Researcher: A tryptophan on a helix sits amid the binding site of this target, a PaaI family thioesterase from Burkholderiaceae.

The target sequence: MDIRMTAERLAQQGWRRHAPKGFTGLIGPLWSRTEQGILAFGLIAGEDHLNPAGLVHGGMLATLLDQVISTASWQAVGRLPCVTIQLDAQFLSAVKAGAFVEARAEVVKKTREIVFARGELTVSMTIVATGNAVLKILQAVSSH

The starting minibinder, 64 residues long: SLDYIKEFFERMAKKYGLNPELAKFLQRMLMYNLEFFDASEELVKKYARELILKFFGVEVPASE

The two are predicted to dock like this:
């Protein structure tokens, strides 16, 4: 039984591979897929993501939560830049190397200046983590 | 490659006298977010014009 996702299988399922610059690129290739106009992310867990106990580090999972929440917020506010003010994460199940971790988010509420959003991480349809975030919408300043 | 967006923001900042640090920040944020989308050059330029209008109050023609 093949319990690991391969790049070929992901591409066949509509996932696109990215090598983003900066911190997100350090955790390895990031995958994305558009689902009814909303972007999902994915990451293949590898040996470099493991803590000393051999399980995927919570920091990597939190990075993926921040990514999907930030993208969903950006889309919801008309593509204005947003800055994460607070991210709460709950790690509900251990994740092993070889897993494909899928990330999805929704905006719960937006005001003129603030986004409230939540995210979920799944492995094989099982929720392995949840997150809640507050983001500041960056506003224009008067040019006078 | 999204290099055309970097060039676009630089050109608009010079043409319309935009604050160059803010224009560079908006360009970087747009390029980062658009990396994950399969957006056409036409759509990306539309988003760039929208940001310039929202942050600088300058309406850039679609011919740019």
């Amino acid at each position: 039984m093949d319990i690991r996702m391969t790049a070929e299988r992901l591409a066949q399922q509509g996932w696109r591979r990215h090598a983003p610059k900066g911190f997100t690129g350090l955790i390895g290739p990031l995958w994305s897929r558009t689902e009814q106009g909303i972007l999902a992310f994915g990451l293949i867990a590898g040996e470099d993501h493991l803590n000393p106990a051999g399980l995927v580090h919570g920091g990597m999972l939190a990075t993926l939560l921040d990514q999907v929440i930030s993208t969903a917020s950006w889309q919801a506010v008309g593509r204005l830049p947003c800055v994460t003010i607070q991210l709460d994460a709950q790690f509900l199940s251990a994740v092993k190397a070889g897993a494909f971790v899928e990330a999805r988010a929704e905006v719960v509420k937006k005001t003129r200046e603030i986004v409230f959003a939540r995210g979920e991480l799944t492995v094989s349809m099982t929720i392995v983590a949840t997150g809640n975030a507050v983001l500041k919408i960056l506003q224009a300043v008067s040019s006078h | 490659s999204l290099d055309y967006i970097k060039e676009f923001f630089e050109r608009m900042a010079k043409k319309y006298g935009l604050n160059p640090e803010l224009a560079k920040f908006l360009q970087r944020m747009l390029m980062y977010n658009l990396e994950f989308f399969d957006a056409s050059e036409e759509l990306v330029k539309k988003y760039a014009r929208e940001l310039i209008l929202k942050f600088f109050g300058v309406e850039v023609p679609a011919s740019e």

How do they meet?

Modeller: All structures and binding effects here are computed, with nothing measured in an assay. The binder's second helix and the following loop cover target Trp74, reaching His18 on one side and Pro81 on the other. Its third helix meets target Arg79, Leu80 and the loop around Leu138.

Researcher: Binder Asp38, in the loop, rests against target Arg16. What does Asp38Asn do?

Modeller: Predicted affinity is about unchanged, so the start remains the running best. Asn38 only grazes Arg16, suggesting the charge matters little at this stage.

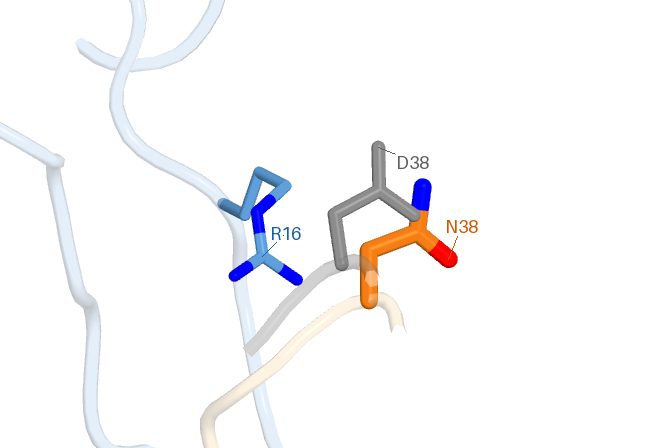
Asp38Asn beside target Arg16, with the old side chain gray, the new one orange and the target blue. Only one of the repeated predictions is pictured each time, with dashes for its possible hydrogen bonds; the discussion ignores those that don't recur across predictions.

Researcher: And Phe36His? This second-helix phenylalanine sits among target His18, Pro20, Leu30, Phe41 and Gln67.

Modeller: Computed binding goes down. Histidine keeps those neighbours except Gln67, while binder Tyr32 loses its hydrogen bond to target Thr24. This largely nonpolar pocket probably prefers the less polar ring.

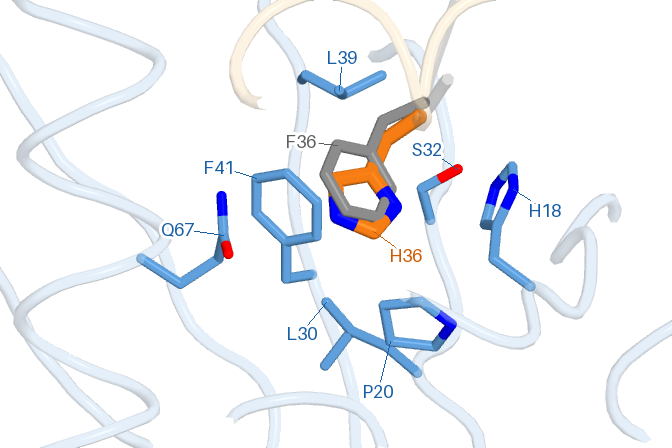
Phe36His among target His18, Pro20, Leu30, Phe41 and Gln67.

Researcher: Binder loop residue Phe37 contacts target Leu39, Thr71, Trp74 and Gln75, while Asp38 meets Arg16. What about Phe37Leu/Asp38Leu?

Modeller: The pair is predicted to weaken binding. Leu38 still touches Arg16, but Leu37 loses Thr71 and Gln75. Leucine may surrender contact without offering a polar interaction in return, though neither replacement is isolated.

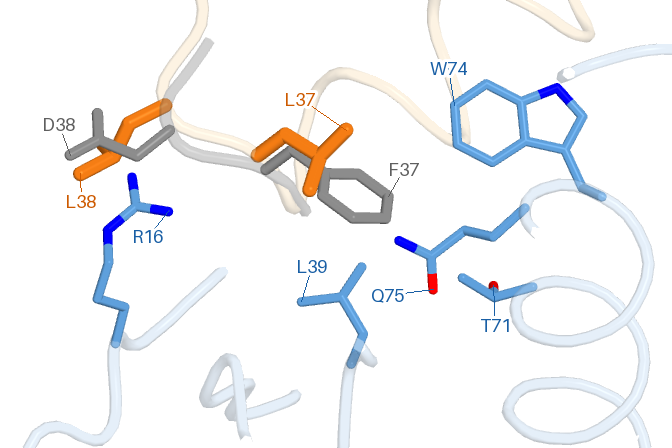
Phe37Leu/Asp38Leu with target Arg16, Leu39, Thr71, Trp74 and Gln75.

Researcher: In the second helix, Leu34 touches target Trp74, and Glu35 meets target Pro20 and has a backbone hydrogen bond with His18. How does Leu34Arg/Glu35Arg fare?

Modeller: Predicted affinity falls sharply, and the binder cannot be placed reliably. Added positive charge may be a poor match for a site bordered by target Arg16 and Arg79.

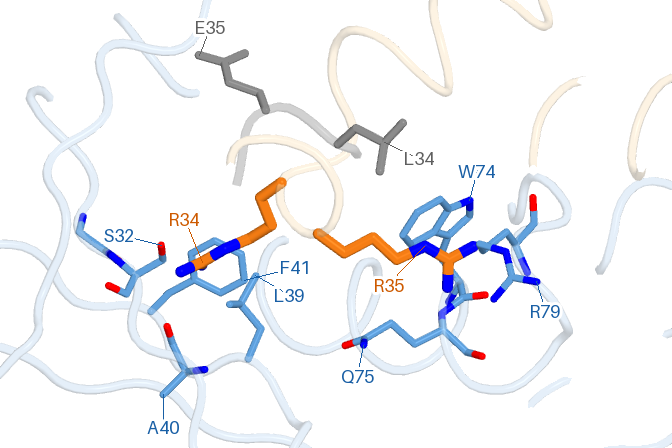
Leu34Arg/Glu35Arg laid onto the earlier pose, near target Leu39, Phe41, Trp74 and Arg79.

Researcher: Glu50, in the third helix, forms a salt bridge with target Arg79. What happens with Glu50Met?

Modeller: Computed binding goes up, making this the running best. Met50 lies against both Arg79 and Leu80 of the target. A flexible nonpolar chain plausibly suits the arginine's hydrocarbon stem and the leucine, outweighing the loss of the salt bridge and of binder Lys54's hydrogen bond to target Gly78.

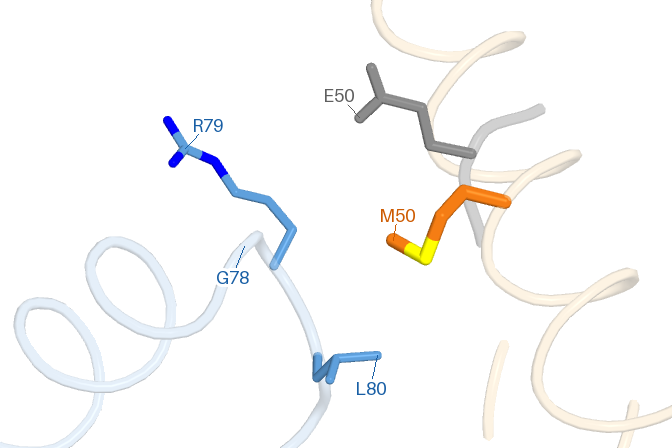
Glu50Met beside target Gly78, Arg79 and Leu80.

Researcher: Asp38 now has a salt bridge to target Arg16, and Phe37 still covers the Trp74 patch. What about Phe37Ser/Asp38Pro?

Modeller: Predicted affinity falls. Ser37 touches Trp74 and hydrogen-bonds to target Gln75, but Pro38 hardly reaches Arg16. The smaller side chain, the missing salt bridge or a stiffened loop could each contribute.

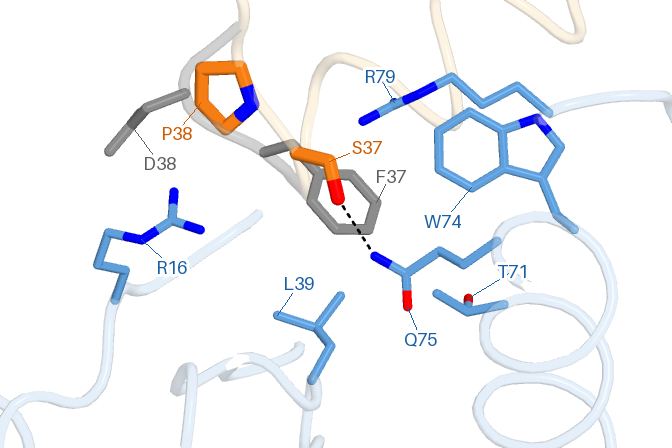
Phe37Ser/Asp38Pro with target Arg16, Trp74 and Gln75.

Researcher: On the second helix, Met29 contacts target Pro81 and Asn33 contacts Trp74. What does Met29Gln/Asn33Tyr give?

Modeller: This step is predicted to strengthen binding, and both replacements carry forward. Gln29 stays on Pro81, while Tyr33 spreads across target Ser70, Thr71 and Trp74. The ring's wider coverage is a likely reason, though its effect cannot be separated from the glutamine's.

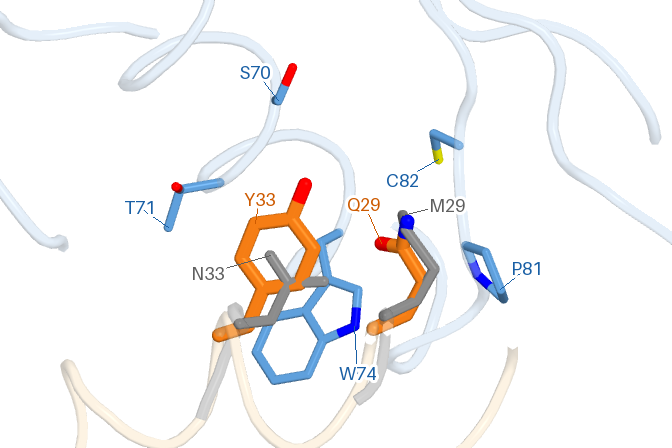
Met29Gln/Asn33Tyr against target Ser70, Thr71, Trp74 and Pro81.

Researcher: Lys54, on the third helix, now just brushes target Leu80 and Ala140. And Lys54Arg?

Modeller: Computed binding holds roughly level, so lysine stays. Arginine merely skims target Leu80 and Val141, consistent with a peripheral position.

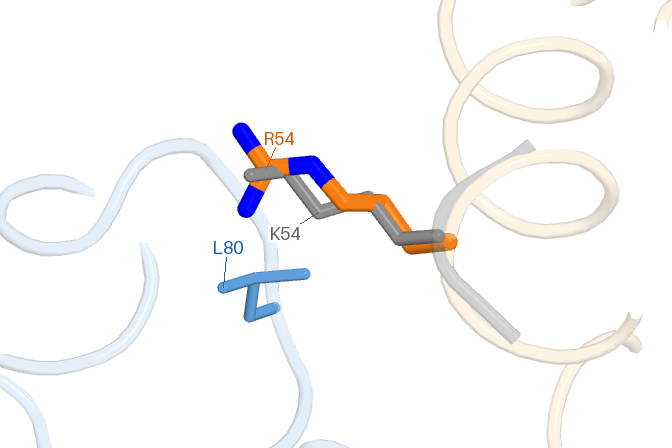
Lys54Arg near target Leu80.

Researcher: Along that helix, Tyr47 leans on target Arg79 and Met50 on Leu80. What about Tyr47Glu/Met50Gln?

Modeller: Predicted affinity falls a long way. Glu47 gains a salt bridge to Arg79, but Gln50 makes no lasting contact, and binder Asp38 loses its bridge to target Arg16. Charge pairing from this helix apparently cannot replace nonpolar coverage of the target loop.

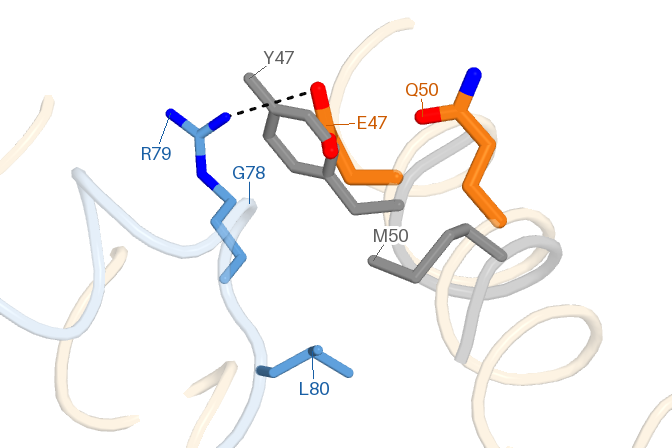
Tyr47Glu/Met50Gln beside target Gly78, Arg79 and Leu80.

Researcher: Second-helix Tyr32 hydrogen-bonds to target Thr24 and Gln67, and third-helix Leu51 touches Leu80. How does Tyr32Leu/Leu51Gln do?

Modeller: It is predicted to weaken binding greatly, and no dependable arrangement emerges. Leucine cannot make the tyrosine's hydrogen bonds, and glutamine puts a polar group at a nonpolar contact. Either might be responsible.

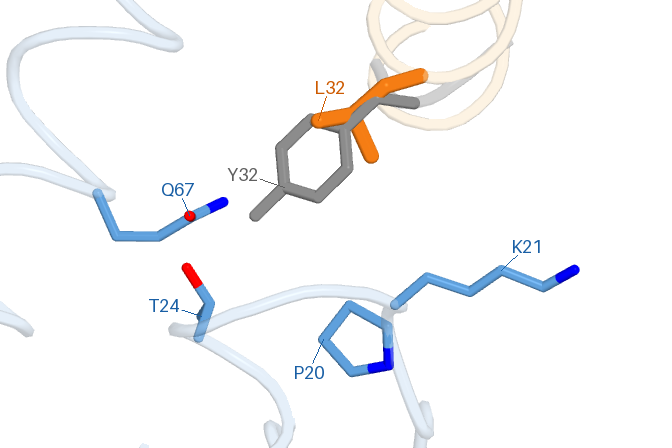
Tyr32Leu laid onto the earlier pose, with target Pro20, Lys21, Thr24 and Gln67.

Researcher: What of Tyr32Asn/Tyr33Trp, changing that same hydrogen-bonding tyrosine and the ring on target Ser70, Thr71 and Trp74?

Modeller: Computed binding goes down steeply. Trp33 keeps the same partners, whereas Asn32 has no stable contact. Asparagine is probably too short to reach target Thr24 and Gln67, although tryptophan's bulk may also cost something.

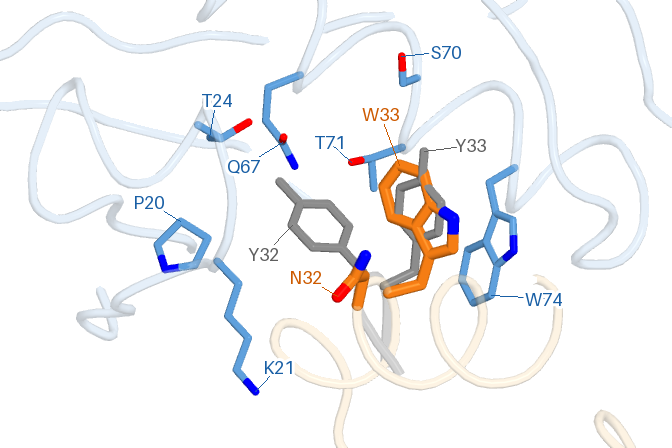
Tyr32Asn/Tyr33Trp with target Thr24, Gln67, Ser70, Thr71 and Trp74.

Researcher: What about Tyr32Asn/Leu34Phe? Binder Leu34 currently only grazes target Trp74.

Modeller: Predicted affinity falls, though less severely. Phe34 settles against Trp74, but Asn32 again lacks the tyrosine's hydrogen bonds. The added aromatic contact seems insufficient to compensate.

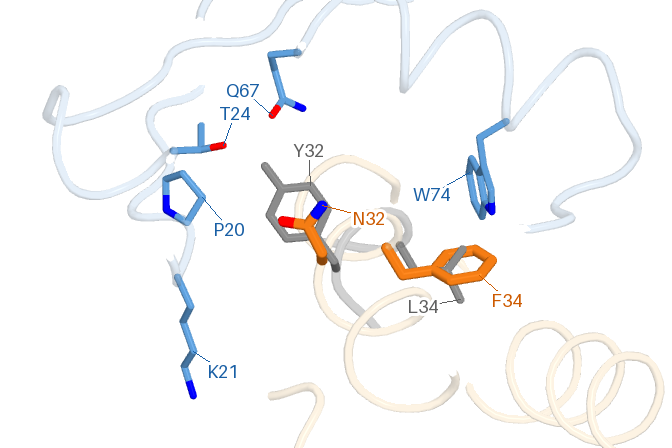
Tyr32Asn/Leu34Phe with target Thr24, Gln67 and Trp74.

Researcher: The binder's own Leu30, in the second helix, makes only glancing contact with target Trp74. What does Leu30Ile do?

Modeller: Computed binding goes down markedly. Ile30 has no persistent target partner, and binder Phe37 loses target Thr71. These contacts hardly explain so large a drop. Isoleucine branches close to the backbone, which might disturb the helix or the binder's internal packing.

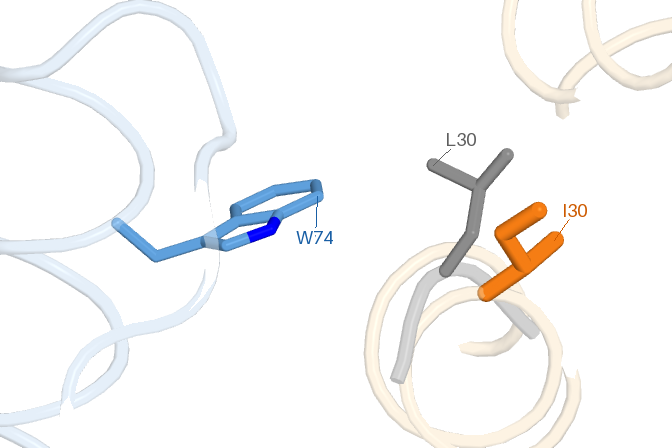
Leu30Ile near target Trp74.

Researcher: And Gln29Trp/Tyr32Gln, at the contacts with target Pro81 and with Thr24 and Gln67?

Modeller: That is predicted to weaken binding. Trp29 extends over target Pro81, Cys82 and Val83, while Gln32 finds no consistent partner. Leucine, asparagine and glutamine at position 32 all accompany losses, suggesting that the tyrosine's reach and hydroxyl matter, though each step includes another replacement.

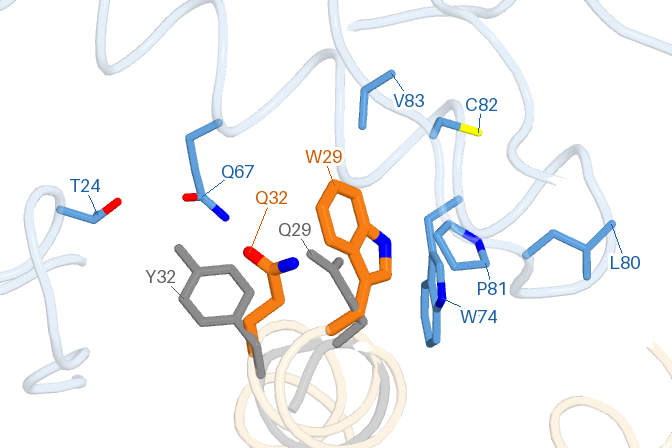
Gln29Trp/Tyr32Gln with target Thr24, Gln67, Pro81, Cys82 and Val83.

Researcher: Binder Glu35 now lightly touches target Arg16, His18, Ala19 and Pro20. Third-helix Phe55 nestles among target Pro81, Leu138, Gln139 and Ala140. How does Glu35Leu/Phe55Asn fare?

Modeller: Predicted affinity falls heavily, leaving the binder's placement uncertain. A small polar asparagine is unlikely to fill the ring's largely nonpolar niche. Removing a negative charge near target Arg16 could contribute too.

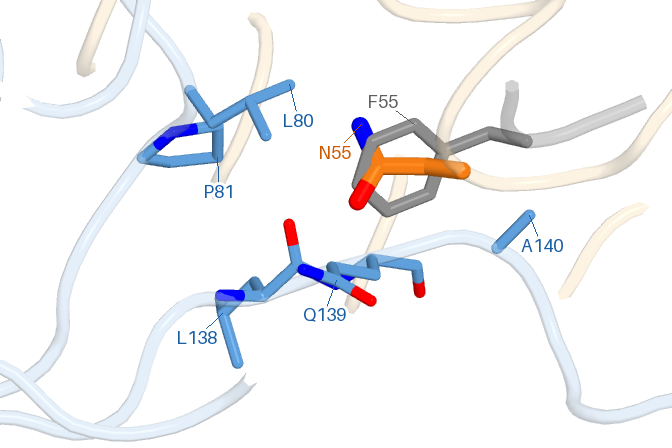
Phe55Asn with target Leu80, Pro81, Leu138, Gln139 and Ala140.

Researcher: With Tyr33 lying across target Ser70, Thr71 and Trp74, and Glu35 at the edge near target His18, what does Tyr33Pro/Glu35Tyr give?

Modeller: The pair is predicted to weaken binding substantially, and there is no trustworthy structure to read contacts from. Proline removes the ring and lacks the backbone hydrogen a helix uses for bonding, so it may distort this stretch. The new tyrosine's share is unknown.

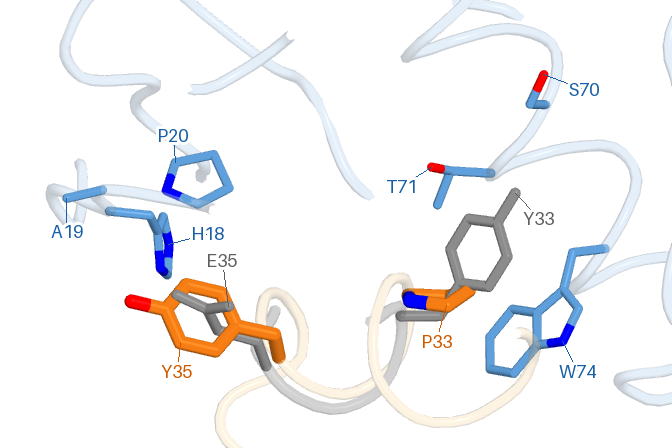
Tyr33Pro/Glu35Tyr with target His18, Ala19, Pro20, Ser70, Thr71 and Trp74.

Researcher: Second-helix Leu26 scarcely reaches target Pro81. What about Leu26Trp/Tyr33Thr, which also changes the ring on Trp74?

Modeller: Computed binding goes down by a wide margin, with no clear binding orientation. Threonine keeps a hydroxyl but probably cannot span the same patch, and tryptophan might crowd the space around position 26.

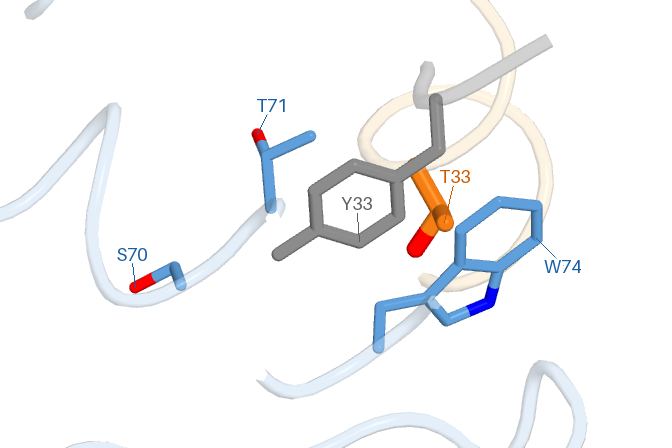
Tyr33Thr beside target Ser70, Thr71 and Trp74.

Researcher: And Tyr33Val/Phe36Ser? Besides Tyr33 on the Trp74 patch, that involves Phe36, now among target His18, Pro20, Leu30, Leu39 and Phe41.

Modeller: Predicted affinity falls drastically, and the modelled complex is unreliable. Two large rings give way to small side chains, which would likely leave both neighbouring patches poorly covered.

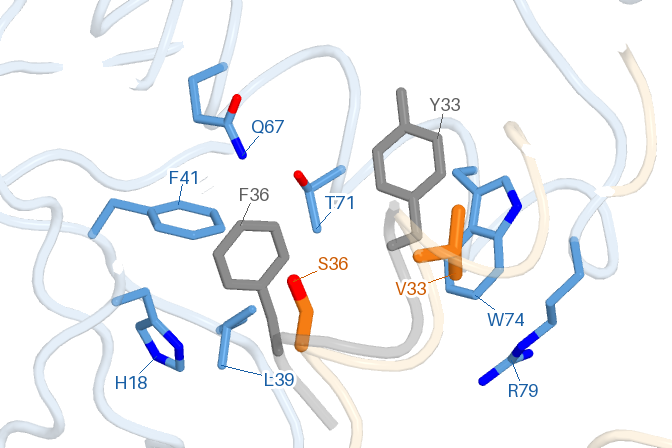
Tyr33Val/Phe36Ser laid onto the earlier pose, with target His18, Leu39, Phe41, Thr71 and Trp74.

Researcher: Binder Phe37 still meets target Leu39, Thr71, Trp74 and Gln75, while third-helix Leu53 has no regular target partner. What happens with Phe37Glu/Leu53Lys?

Modeller: This step is predicted to strengthen binding and becomes the running best. Glu37 stays against target Trp74, hydrogen-bonds to Gln75 and forms a salt bridge with Arg79, while Lys53 remains off the interface. Glutamate may repay the lost ring with a charge pair that neither leucine nor serine offers. An indirect contribution from the lysine cannot be excluded.

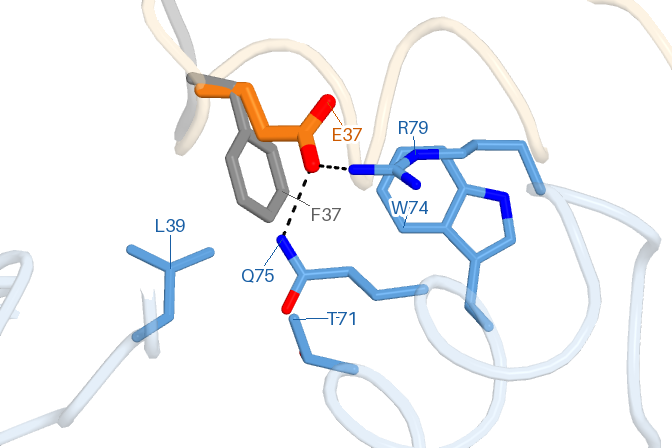
Phe37Glu with target Leu39, Thr71, Trp74, Gln75 and Arg79.

Researcher: Which design is best overall?

Modeller: The one carrying Met29Gln/Asn33Tyr/Phe37Glu/Glu50Met/Leu53Lys. Its predicted affinity is far above the start's, and its interface is modelled with confidence.

The final sequence: SLDYIKEFFERMAKKYGLNPELAKFLQRQLMYYLEFEDASEELVKKYARMLIKKFFGVEVPASE

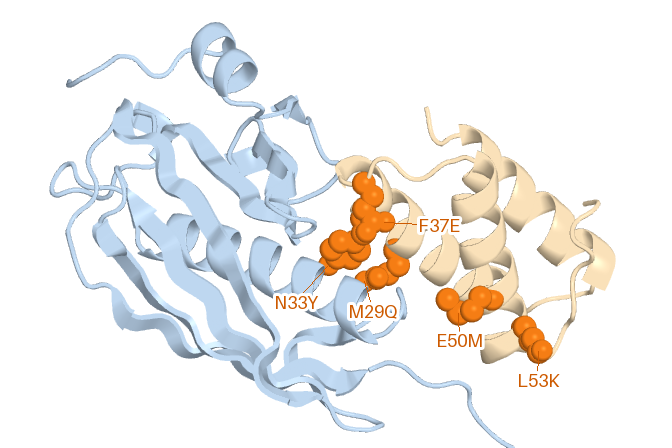
The final complex, with the target pale blue, the binder pale orange and the side chains that differ from the start as orange spheres.

Researcher: So what does this target want from a binder?

Modeller: The predictions favor three aromatic side chains on the binder's second helix. Tyr32 hydrogen-bonds to target Thr24 and Gln67, Tyr33 covers target Ser70, Thr71 and Trp74, and Phe36 fills the pocket of target His18, Leu30, Leu39 and Phe41.

On the third helix they favor nonpolar coverage, with Tyr47 on target Arg79, Met50 on target Leu80, and Phe55 between target Pro81 and Leu138. Acidic side chains suit the connecting loop, where Glu37 pairs with target Arg79 and Asp38 with target Arg16, though the latter charge seems dispensable in the starting design.

They disfavor shrinking the rings at binder positions 32, 33, 36 and 55, putting proline in the second helix, placing arginines at 34 and 35, and trading the third helix's nonpolar contacts for polar ones. Most of that evidence comes from paired replacements, so individual roles are inferred. They also favor keeping binder Leu30, where even isoleucine is predicted to weaken binding greatly.